# Reading an antibody interface with a cold-shock domain protein

The starting design was an antibody Fv set against strands and a loop of a cold-shock domain (CSD)-containing protein from Actinomycetota.

Target: MNGNVAEFDEAKGYGTVRTDDGRDLFFHCTRIADGSRTIAVGVNVEFEVVPGHNGRWEAIDICPC

Starting design: VH: EVQLVESGGGVVQPGRSLRLSCAASGFTFSEYDMHWVRQAPGKGPEWVAVINDLGDLSHSADSVKGRFTISRDNSFNTLYLQMNSLGPEDTAVYYCARDYDDDYGEVDDEGETFWGQGTLVTVSS VL: QSVLTQPPSVSGAPGQRVTISCTGSSSNIDGFNDVHWYQQLPGRAPKLLIFDDDKRPSGVPDRFSGSKSGTSASLAITGLQTEDEAYYYCQSTDIERVEWVFGGGTKVTVL

Predicted starting complex, target first:
Amino acid sequence: MNGNVAEFDEAKGYGTVRTDDGRDLFFHCTRIADGSRTIAVGVNVEFEVVPGHNGRWEAIDICPC
Amino acid sequence: EVQLVESGGGVVQPGRSLRLSCAASGFTFSEYDMHWVRQAPGKGPEWVAVINDLGDLSHSADSVKGRFTISRDNSFNTLYLQMNSLGPEDTAVYYCARDYDDDYGEVDDEGETFWGQGTLVTVSS
Amino acid sequence: QSVLTQPPSVSGAPGQRVTISCTGSSSNIDGFNDVHWYQQLPGRAPKLLIFDDDKRPSGVPDRFSGSKSGTSASLAITGLQTEDEAYYYCQSTDIERVEWVFGGGTKVTVL
């Protein structure tokens, strides 16, 4: 799935991605594919969407490819 | 009244396939994520798969990945589980479960998690 | 073995308090992985008892409460009653497995 990083709080270690169809999905910094645990807000990303906590769908394998 | 009615269970030989169905009524099926959860005799529940409300996102447990496929038909208010390459480890009661919906602001009304009564699958020689 | 660890049984007399532990790891119980609890009566499907660590659905008595600390969660039942005799399961999301994970269950016996 494709989208962009909408928010990222490096101190708290989480953020949101916005899908190309306008859905916002939570991600944890451990899900950034390169292992850096940091990512720039606004960058275009590819990602997978999986079930997460509270019944929410979350982004994993987040890659600025 | 919210109802989830599973069907399609039975006794099958190893290596065979089954398709489970879950008929939903008493709520707007298309607004809810749906799950399959199984429980082997004498054991705790094991999550199997989930599909989102639209049916365009799904995910399965590693133990069933590649063998089981979750799907839904919102026109017929029905959830499905296609189970291929069944083995003895798949013997369980299979529950259809509705996830709760945070959009209603309360879990205790129409939005709370609800489980059907299950359908028994026995994989035996 | 279940991914989340629960004691196999606990017991108490009517009116007493019992607690059920649920022990996981940082991949399944932490500040981002909420814990849910289910009650399963004999011959019945599991029913949601506590969600998001400490919240009760409508119809669940306030004598049931949940808490979370570190990589562990706890369900407390105060004012124990005979109808509370059941199996209780904890559940969370494991971020490494990308799966919902359950405890093995705890049988509560009312003496």

No binder here was made or tested; structures and binding effects alike were predicted. Binder residues carry H: (heavy chain) or L: (light chain), and target residues have no prefix. Numbering runs sequentially along each chain.

The heavy chain gathered around Trp57, which hydrogen-bonded to H:Asp33 and lay against H:Val50, H:Asn52 and H:Leu57 of CDR-H2. Salt bridges joined H:Asp56 to Arg23 and H:Asp102 to Arg56. From the light chain, L:Phe32 met Tyr14, L:Asp34 hydrogen-bonded to Asn54, and CDR-L3 reached Arg31, Val50 and Gly52.

## 1. H:p.Ile51Trp/H:p.Leu57Ser

In CDR-H2, H:Ile51 only grazed Trp57, while H:Leu57 rested on Val49 and Trp57. With both mutated, predicted binding worsened. The variant could not be placed reliably, so contacts offered no explanation; added bulk, lost hydrophobic surface or both may have been responsible.

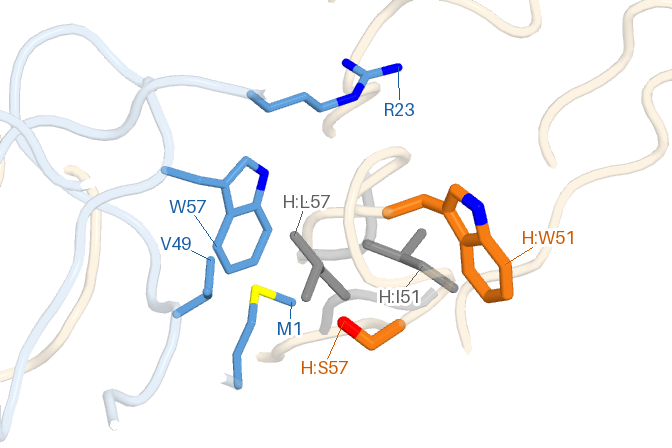
H:p.Ile51Trp/H:p.Leu57Ser near Val49 and Trp57, with old side chains gray, new ones orange and target residues blue. Dashes in these pictures mark polar contacts in a single prediction; the text counts only contacts that most of the models share.

## 2. H:p.Leu54Phe/L:p.Ile95Leu

H:Leu54 in CDR-H2 brushed Arg23, and L:Ile95 in CDR-L3 made a backbone hydrogen bond to Arg31. Modelling placed the variant level with the starting design, which remained the incumbent, or best so far. H:Phe54 still hardly reached Arg23. L:Leu95 kept the bond and touched Gly52 and His53, without evident net benefit.

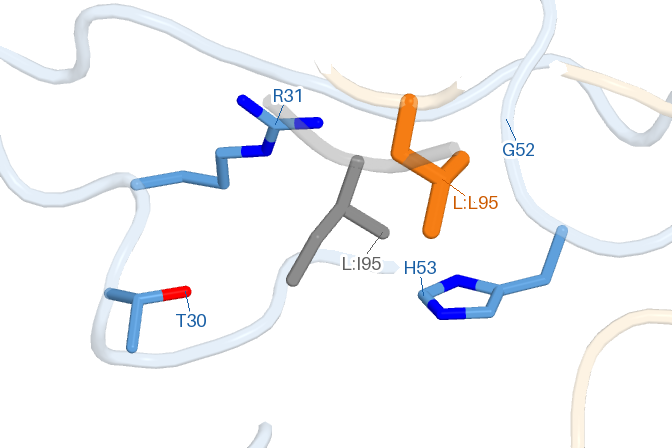
L:p.Ile95Leu beside Arg31, Gly52 and His53.

## 3. H:p.Asp103Ser/L:p.Trp100Phe

Neither H:Asp103 in CDR-H3 nor L:Trp100 in CDR-L3 held a lasting target contact. This variant was a far stronger predicted binder and became the incumbent.

L:Phe100 settled against Pro51 and Gly55, while H:Ser103 stayed unengaged. L:Phe32 gained a backbone hydrogen bond to Asn54, and H:Val50 left Pro51. The smaller ring probably fitted this stretch better, although the pair did not isolate it.

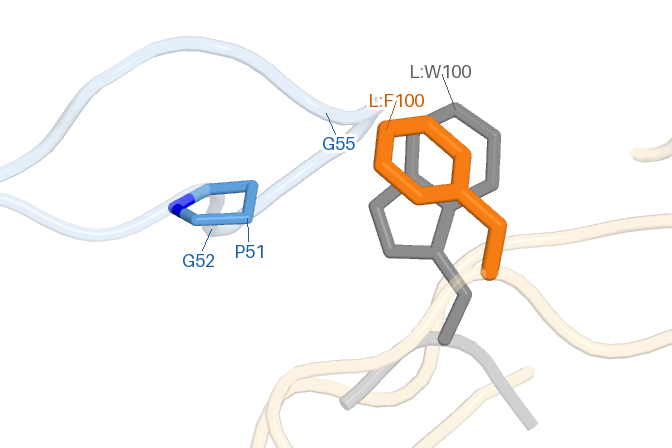
L:p.Trp100Phe beside Pro51, Gly52 and Gly55.

## 4. H:p.Ile51Trp/H:p.Ser58Asp

Both original CDR-H2 residues only skimmed Trp57. Modelled engagement of the target waned sharply, and the pair was dropped.

H:Trp51 found no stable contact and H:Asp58 remained marginal. H:His59 reached Trp57, but H:Asp56 lost its Arg23 salt bridge, along with its unfavorable closeness to Asp21. Extra bulk or charge may have displaced the loop.

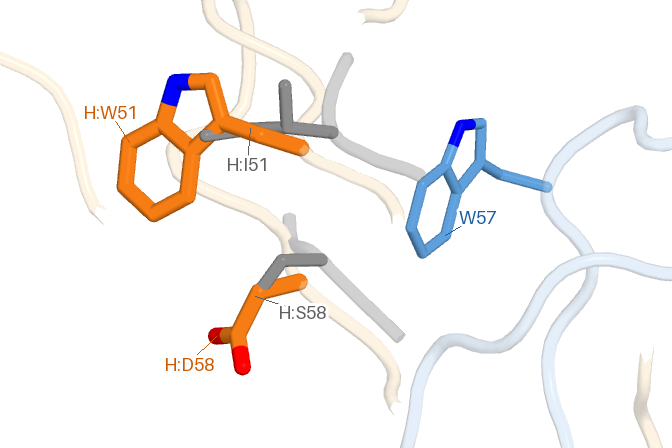
H:p.Ile51Trp/H:p.Ser58Asp near Trp57.

## 5. L:p.Ile95Leu/L:p.Phe100Trp

In the incumbent, L:Ile95 bonded to Arg31 and lay against Gly52 and His53, while L:Phe100 covered Pro51 and Gly55. The variant's predicted interface was much worse, so the incumbent stood.

L:Leu95 lost Gly52, and L:Trp100 merely brushed Asn54 and Gly55. Despite some new packing elsewhere, L:Phe32 and L:Asn33 lost their hydrogen bonds to Asn54. Since leucine had been tolerated in variant 2, the returning tryptophan was the likelier cause.

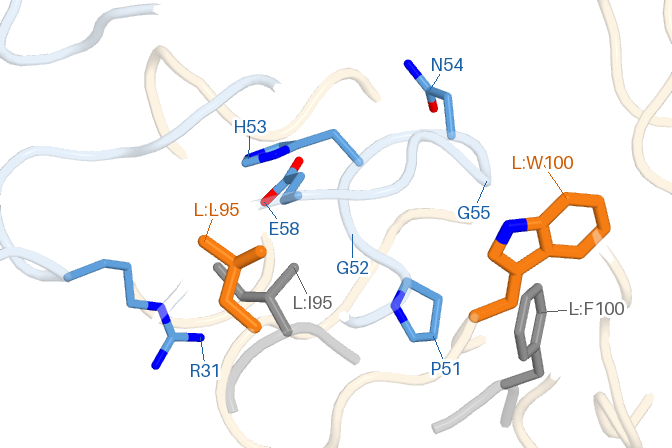
L:p.Ile95Leu/L:p.Phe100Trp with Arg31 and the stretch from Pro51 to Gly55.

## 6. L:p.Asn33His

L:Asn33 in CDR-L1 touched His53 and hydrogen-bonded to the Asn54 backbone. Upon mutation, the complex was predicted to form about as readily, and asparagine stayed.

Histidine kept the His53 contact, but neither it nor L:Phe32 bonded to Asn54, while H:Val50 regained Pro51. Those hydrogen bonds therefore seemed dispensable or readily offset.

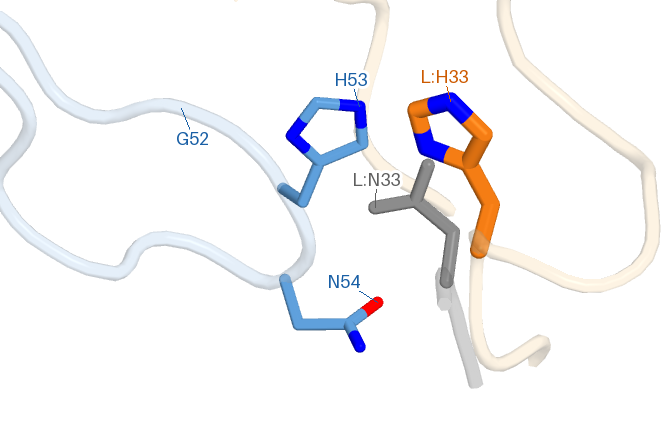
L:p.Asn33His beside Gly52, His53 and Asn54.

## 7. H:p.Leu57Phe

H:Leu57 sat on Val49 and Trp57. With phenylalanine there, predicted binding improved, and the mutation was carried forward.

The ring retained both partners and extended to Met1, Arg23 and Leu25. These strand residues offered a broad, largely nonpolar surface, including arginine's hydrocarbon stem, which a flat aromatic ring probably covered more fully. Here the gain belonged to a single mutation.

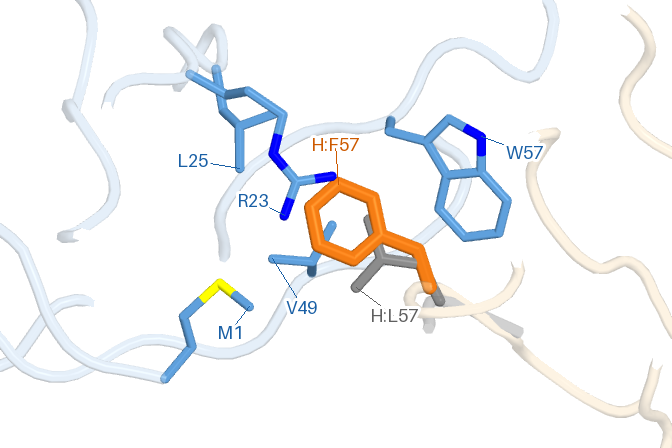
H:p.Leu57Phe among Met1, Arg23, Leu25, Val49 and Trp57.

## 8. H:p.Asp108Gly/L:p.Val98Ser

H:Asp108 in CDR-H3 had no persistent target partner; L:Val98 in CDR-L3 touched Val50 and Pro51. The calculations placed this variant above the incumbent, which it replaced.

H:Gly108 remained unengaged and L:Ser98 kept only Val50. H:His59 gained Val50, L:Ile95 gained Gly52, and L:Thr93 moved from Asn54 to Gly55, while L:Asp34 lost a hydrogen bond to Asn54. Either the smaller serine or a more flexible CDR-H3 could have allowed this resettling.

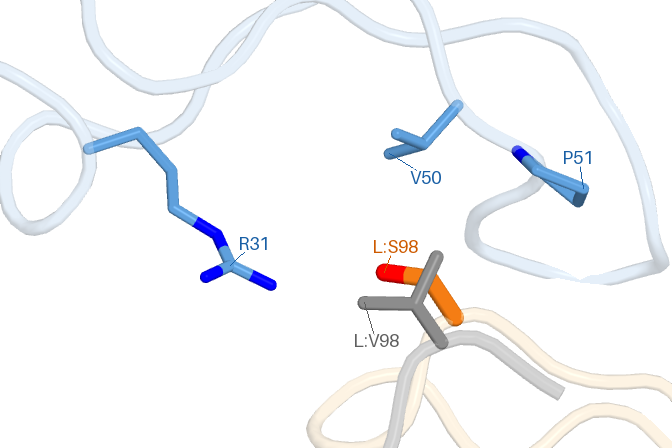
L:p.Val98Ser near Arg31, Val50 and Pro51.

## 9. L:p.Ile95Glu/L:p.Ser98Gln

L:Ile95 contacted Arg31, Gly52 and His53, and L:Ser98 touched Val50. The variant was a weaker predicted binder and was set aside.

L:Glu95 kept the backbone bond and added a hydrogen bond to His53 but lost Gly52; L:Gln98 stayed on Val50. Neighbors also gained contacts with His53 and Asn54. Stripping water from the longer polar side chains may have cost more than these gains repaid.

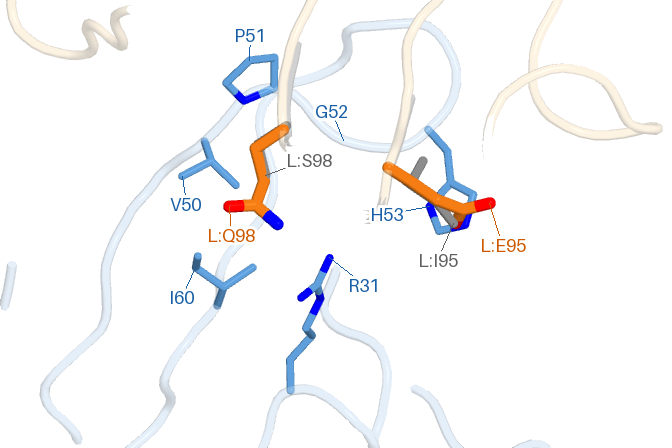
L:p.Ile95Glu/L:p.Ser98Gln near Arg31, Val50, Gly52 and His53.

## 10. H:p.Asn52Phe/L:p.Asn33Tyr

H:Asn52 leaned on Trp57, while L:Asn33 met His53 and the Asn54 backbone. Predicted engagement fell steeply, and both asparagines were retained. No dependable binding arrangement emerged. Either large ring might have crowded the interface, but their effects could not be separated.

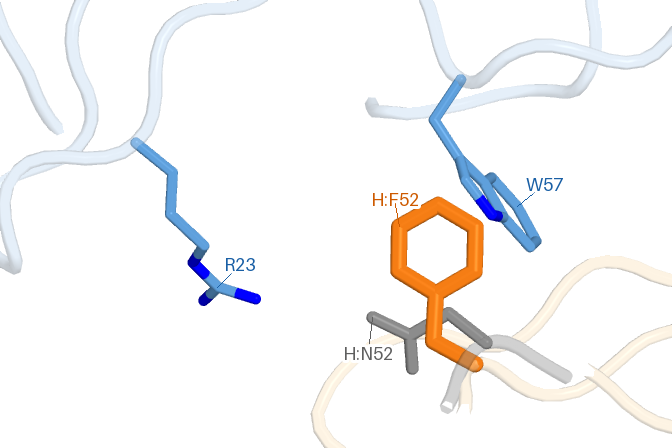
H:p.Asn52Phe near Arg23 and Trp57, with the variant superimposed on the earlier design's pose.

## 11. H:p.Ile51Pro

H:Ile51 made only glancing contact with Trp57. The modelled interface with proline was worse, leaving the incumbent in place.

Proline was equally peripheral and H:His59 gained Trp57, so contacts did not explain the loss. Together with the tryptophan variants, this suggested that isoleucine supported the shape of CDR-H2.

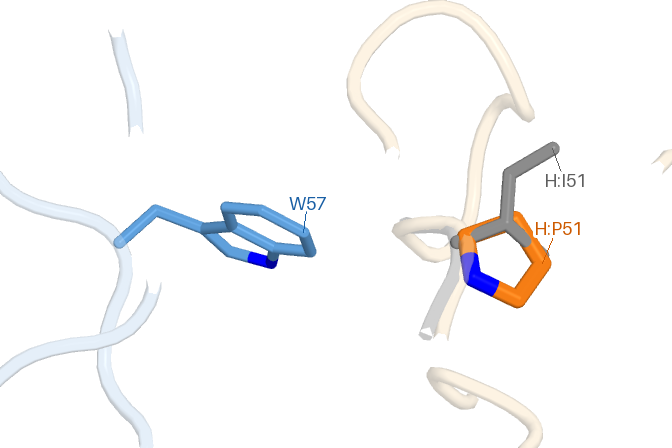
H:p.Ile51Pro near Trp57.

## 12. H:p.Phe57Ala/L:p.Ser98Asn

H:Phe57 spanned Met1, Arg23, Leu25, Val49 and Trp57, and L:Ser98 met Val50. After these mutations, the complex was expected to form less readily, and neither was kept.

Alanine reached only Val49 and Trp57. L:Asn98 added a hydrogen bond to the Pro51 backbone and H:Leu54 met Arg23, but these apparently could not replace the ring's coverage.

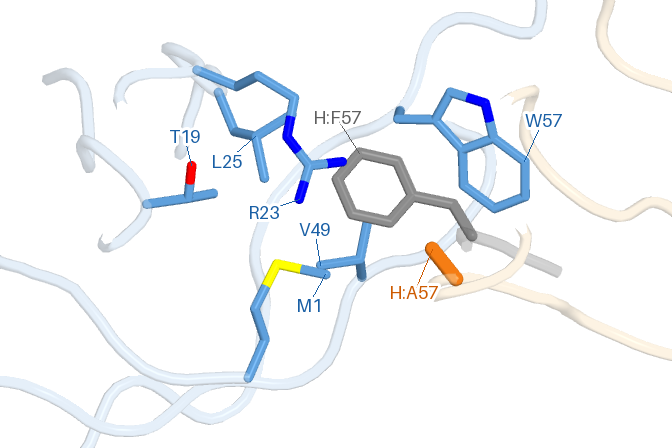
H:p.Phe57Ala among Met1, Arg23, Leu25, Val49 and Trp57.

## 13. H:p.Asp102Gly

H:Asp102 in CDR-H3, initially paired with Arg56, had no stable target contact in the incumbent. With glycine, predicted binding held, and the incumbent stayed. Glycine likewise found no partner, though L:Asp34 regained a hydrogen bond to Asn54. The aspartate seemed to contribute little in this background.

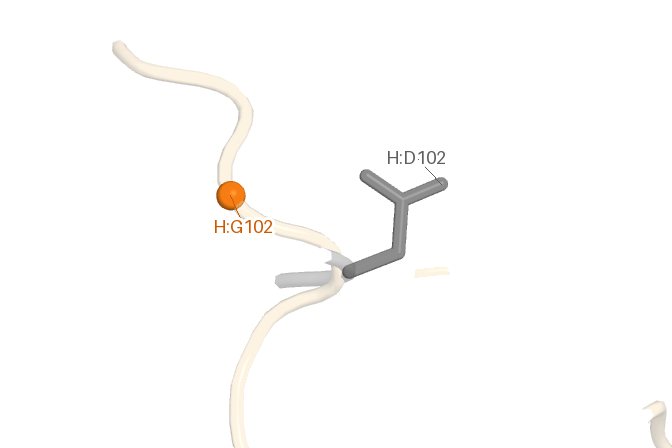
H:p.Asp102Gly, with the old binder overlaid on the new pose and no target residue near enough to draw.

## 14. H:p.Phe57Leu/L:p.Ile95Gly

H:Phe57 covered the strand patch around Val49, while L:Ile95 contacted Arg31, Gly52 and His53. Prediction placed the variant below the incumbent, and it was discarded.

Leucine lost Arg23 and Leu25. Glycine kept only the backbone bond to Arg31, which needed no side chain. CDR-L1 gained contacts with His53 and Asn54, but reduced packing at either mutated site probably outweighed them.

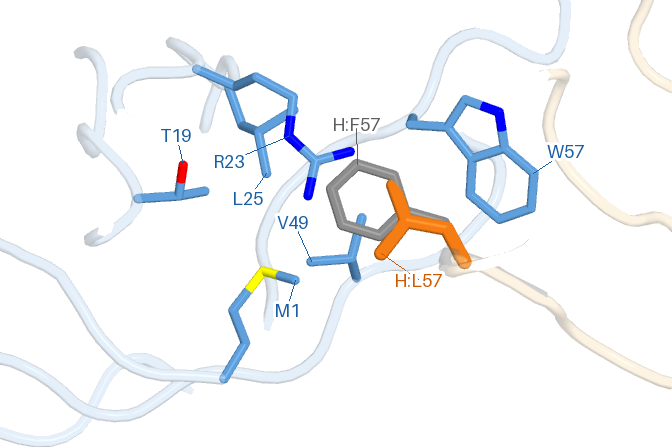
H:p.Phe57Leu among Met1, Arg23, Leu25, Val49 and Trp57.

## 15. H:p.Phe57Ser/H:p.Gly105Leu

H:Phe57 lay across the same patch, whereas H:Gly105 in CDR-H3 had no regular target partner. This variant was a far weaker predicted binder and was not adopted.

Serine touched only Val49 and Trp57, and H:Leu105 stayed unengaged. A small polar group probably suited the patch poorly, though replacing glycine could also have strained CDR-H3.

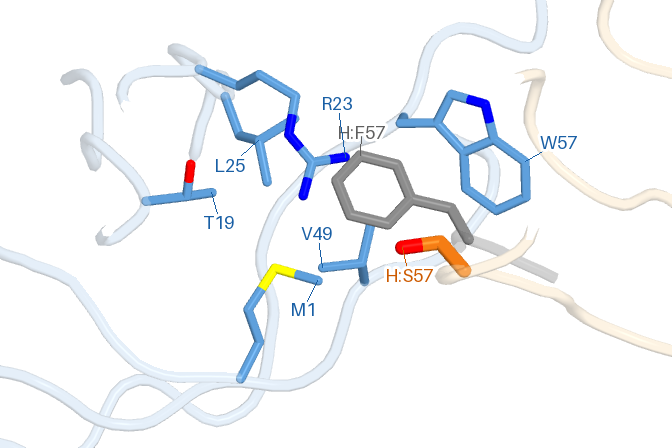
H:p.Phe57Ser among Met1, Arg23, Leu25, Val49 and Trp57.

## 16. L:p.Asp34Ser/L:p.Ser98Thr

L:Asp34 in CDR-L1 lay against Asn54 and made a backbone hydrogen bond to it; L:Ser98 touched Val50. Computed engagement waned, and the incumbent remained.

L:Ser34 kept the backbone bond but traded packing for another hydrogen bond, while L:Thr98 still met Val50. The lost packing may have mattered, or threonine may have restored unhelpful, valine-like bulk.

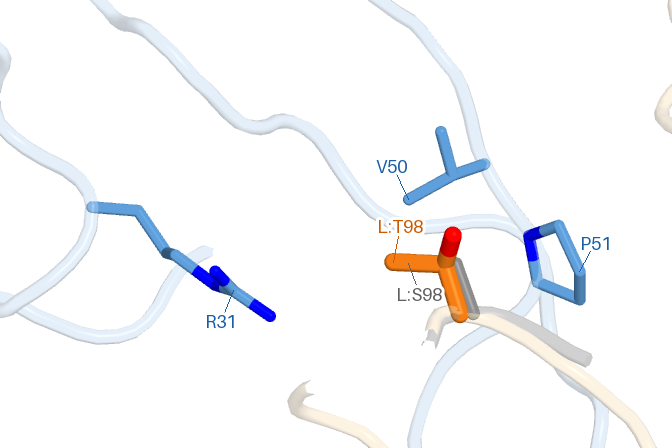
L:p.Ser98Thr near Arg31, Val50 and Pro51.

## The resulting design and what the target wants

Variant 8 was the best overall, with a confidently modelled interface and far better predicted binding than the start. It carried H:p.Leu57Phe/H:p.Asp103Ser/H:p.Asp108Gly/L:p.Val98Ser/L:p.Trp100Phe.

Final design: VH: EVQLVESGGGVVQPGRSLRLSCAASGFTFSEYDMHWVRQAPGKGPEWVAVINDLGDFSHSADSVKGRFTISRDNSFNTLYLQMNSLGPEDTAVYYCARDYDDSYGEVGDEGETFWGQGTLVTVSS VL: QSVLTQPPSVSGAPGQRVTISCTGSSSNIDGFNDVHWYQQLPGRAPKLLIFDDDKRPSGVPDRFSGSKSGTSASLAITGLQTEDEAYYYCQSTDIERSEFVFGGGTKVTVL

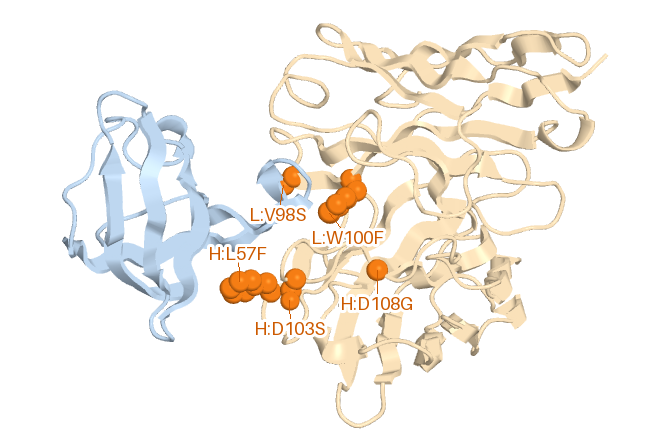
The whole final complex, with the target pale blue, the binder pale orange and side chains that differ from the start as orange spheres.

The predictions favored aromatic rings sized to their sites. The clearest case was H:Phe57 across Met1, Arg23, Leu25, Val49 and Trp57. Paired mutations also supported L:Phe100, rather than tryptophan, against Pro51 and Gly55.

Around these rings, the favored design kept H:Asp33 hydrogen-bonded to Trp57, compact H:Val50 and H:Asn52 beside it, acidic H:Asp56 paired with Arg23, and H:His59 on Val50 and Pro51. Polar L:Asn33 and L:Asp34 held Asn54. CDR-L3 appeared to prefer an aliphatic side chain such as L:Ile95 and a small one such as L:Ser98, though neither position was varied alone.

The predictions argued against shrinking H:Phe57, putting proline or tryptophan in place of H:Ile51, or introducing large rings at H:Asn52 and L:Asn33 together. Variants that gained hydrogen bonds while giving up packing at the mutated sites repeatedly fared worse, so close side-chain fit appeared to be the first thing to preserve.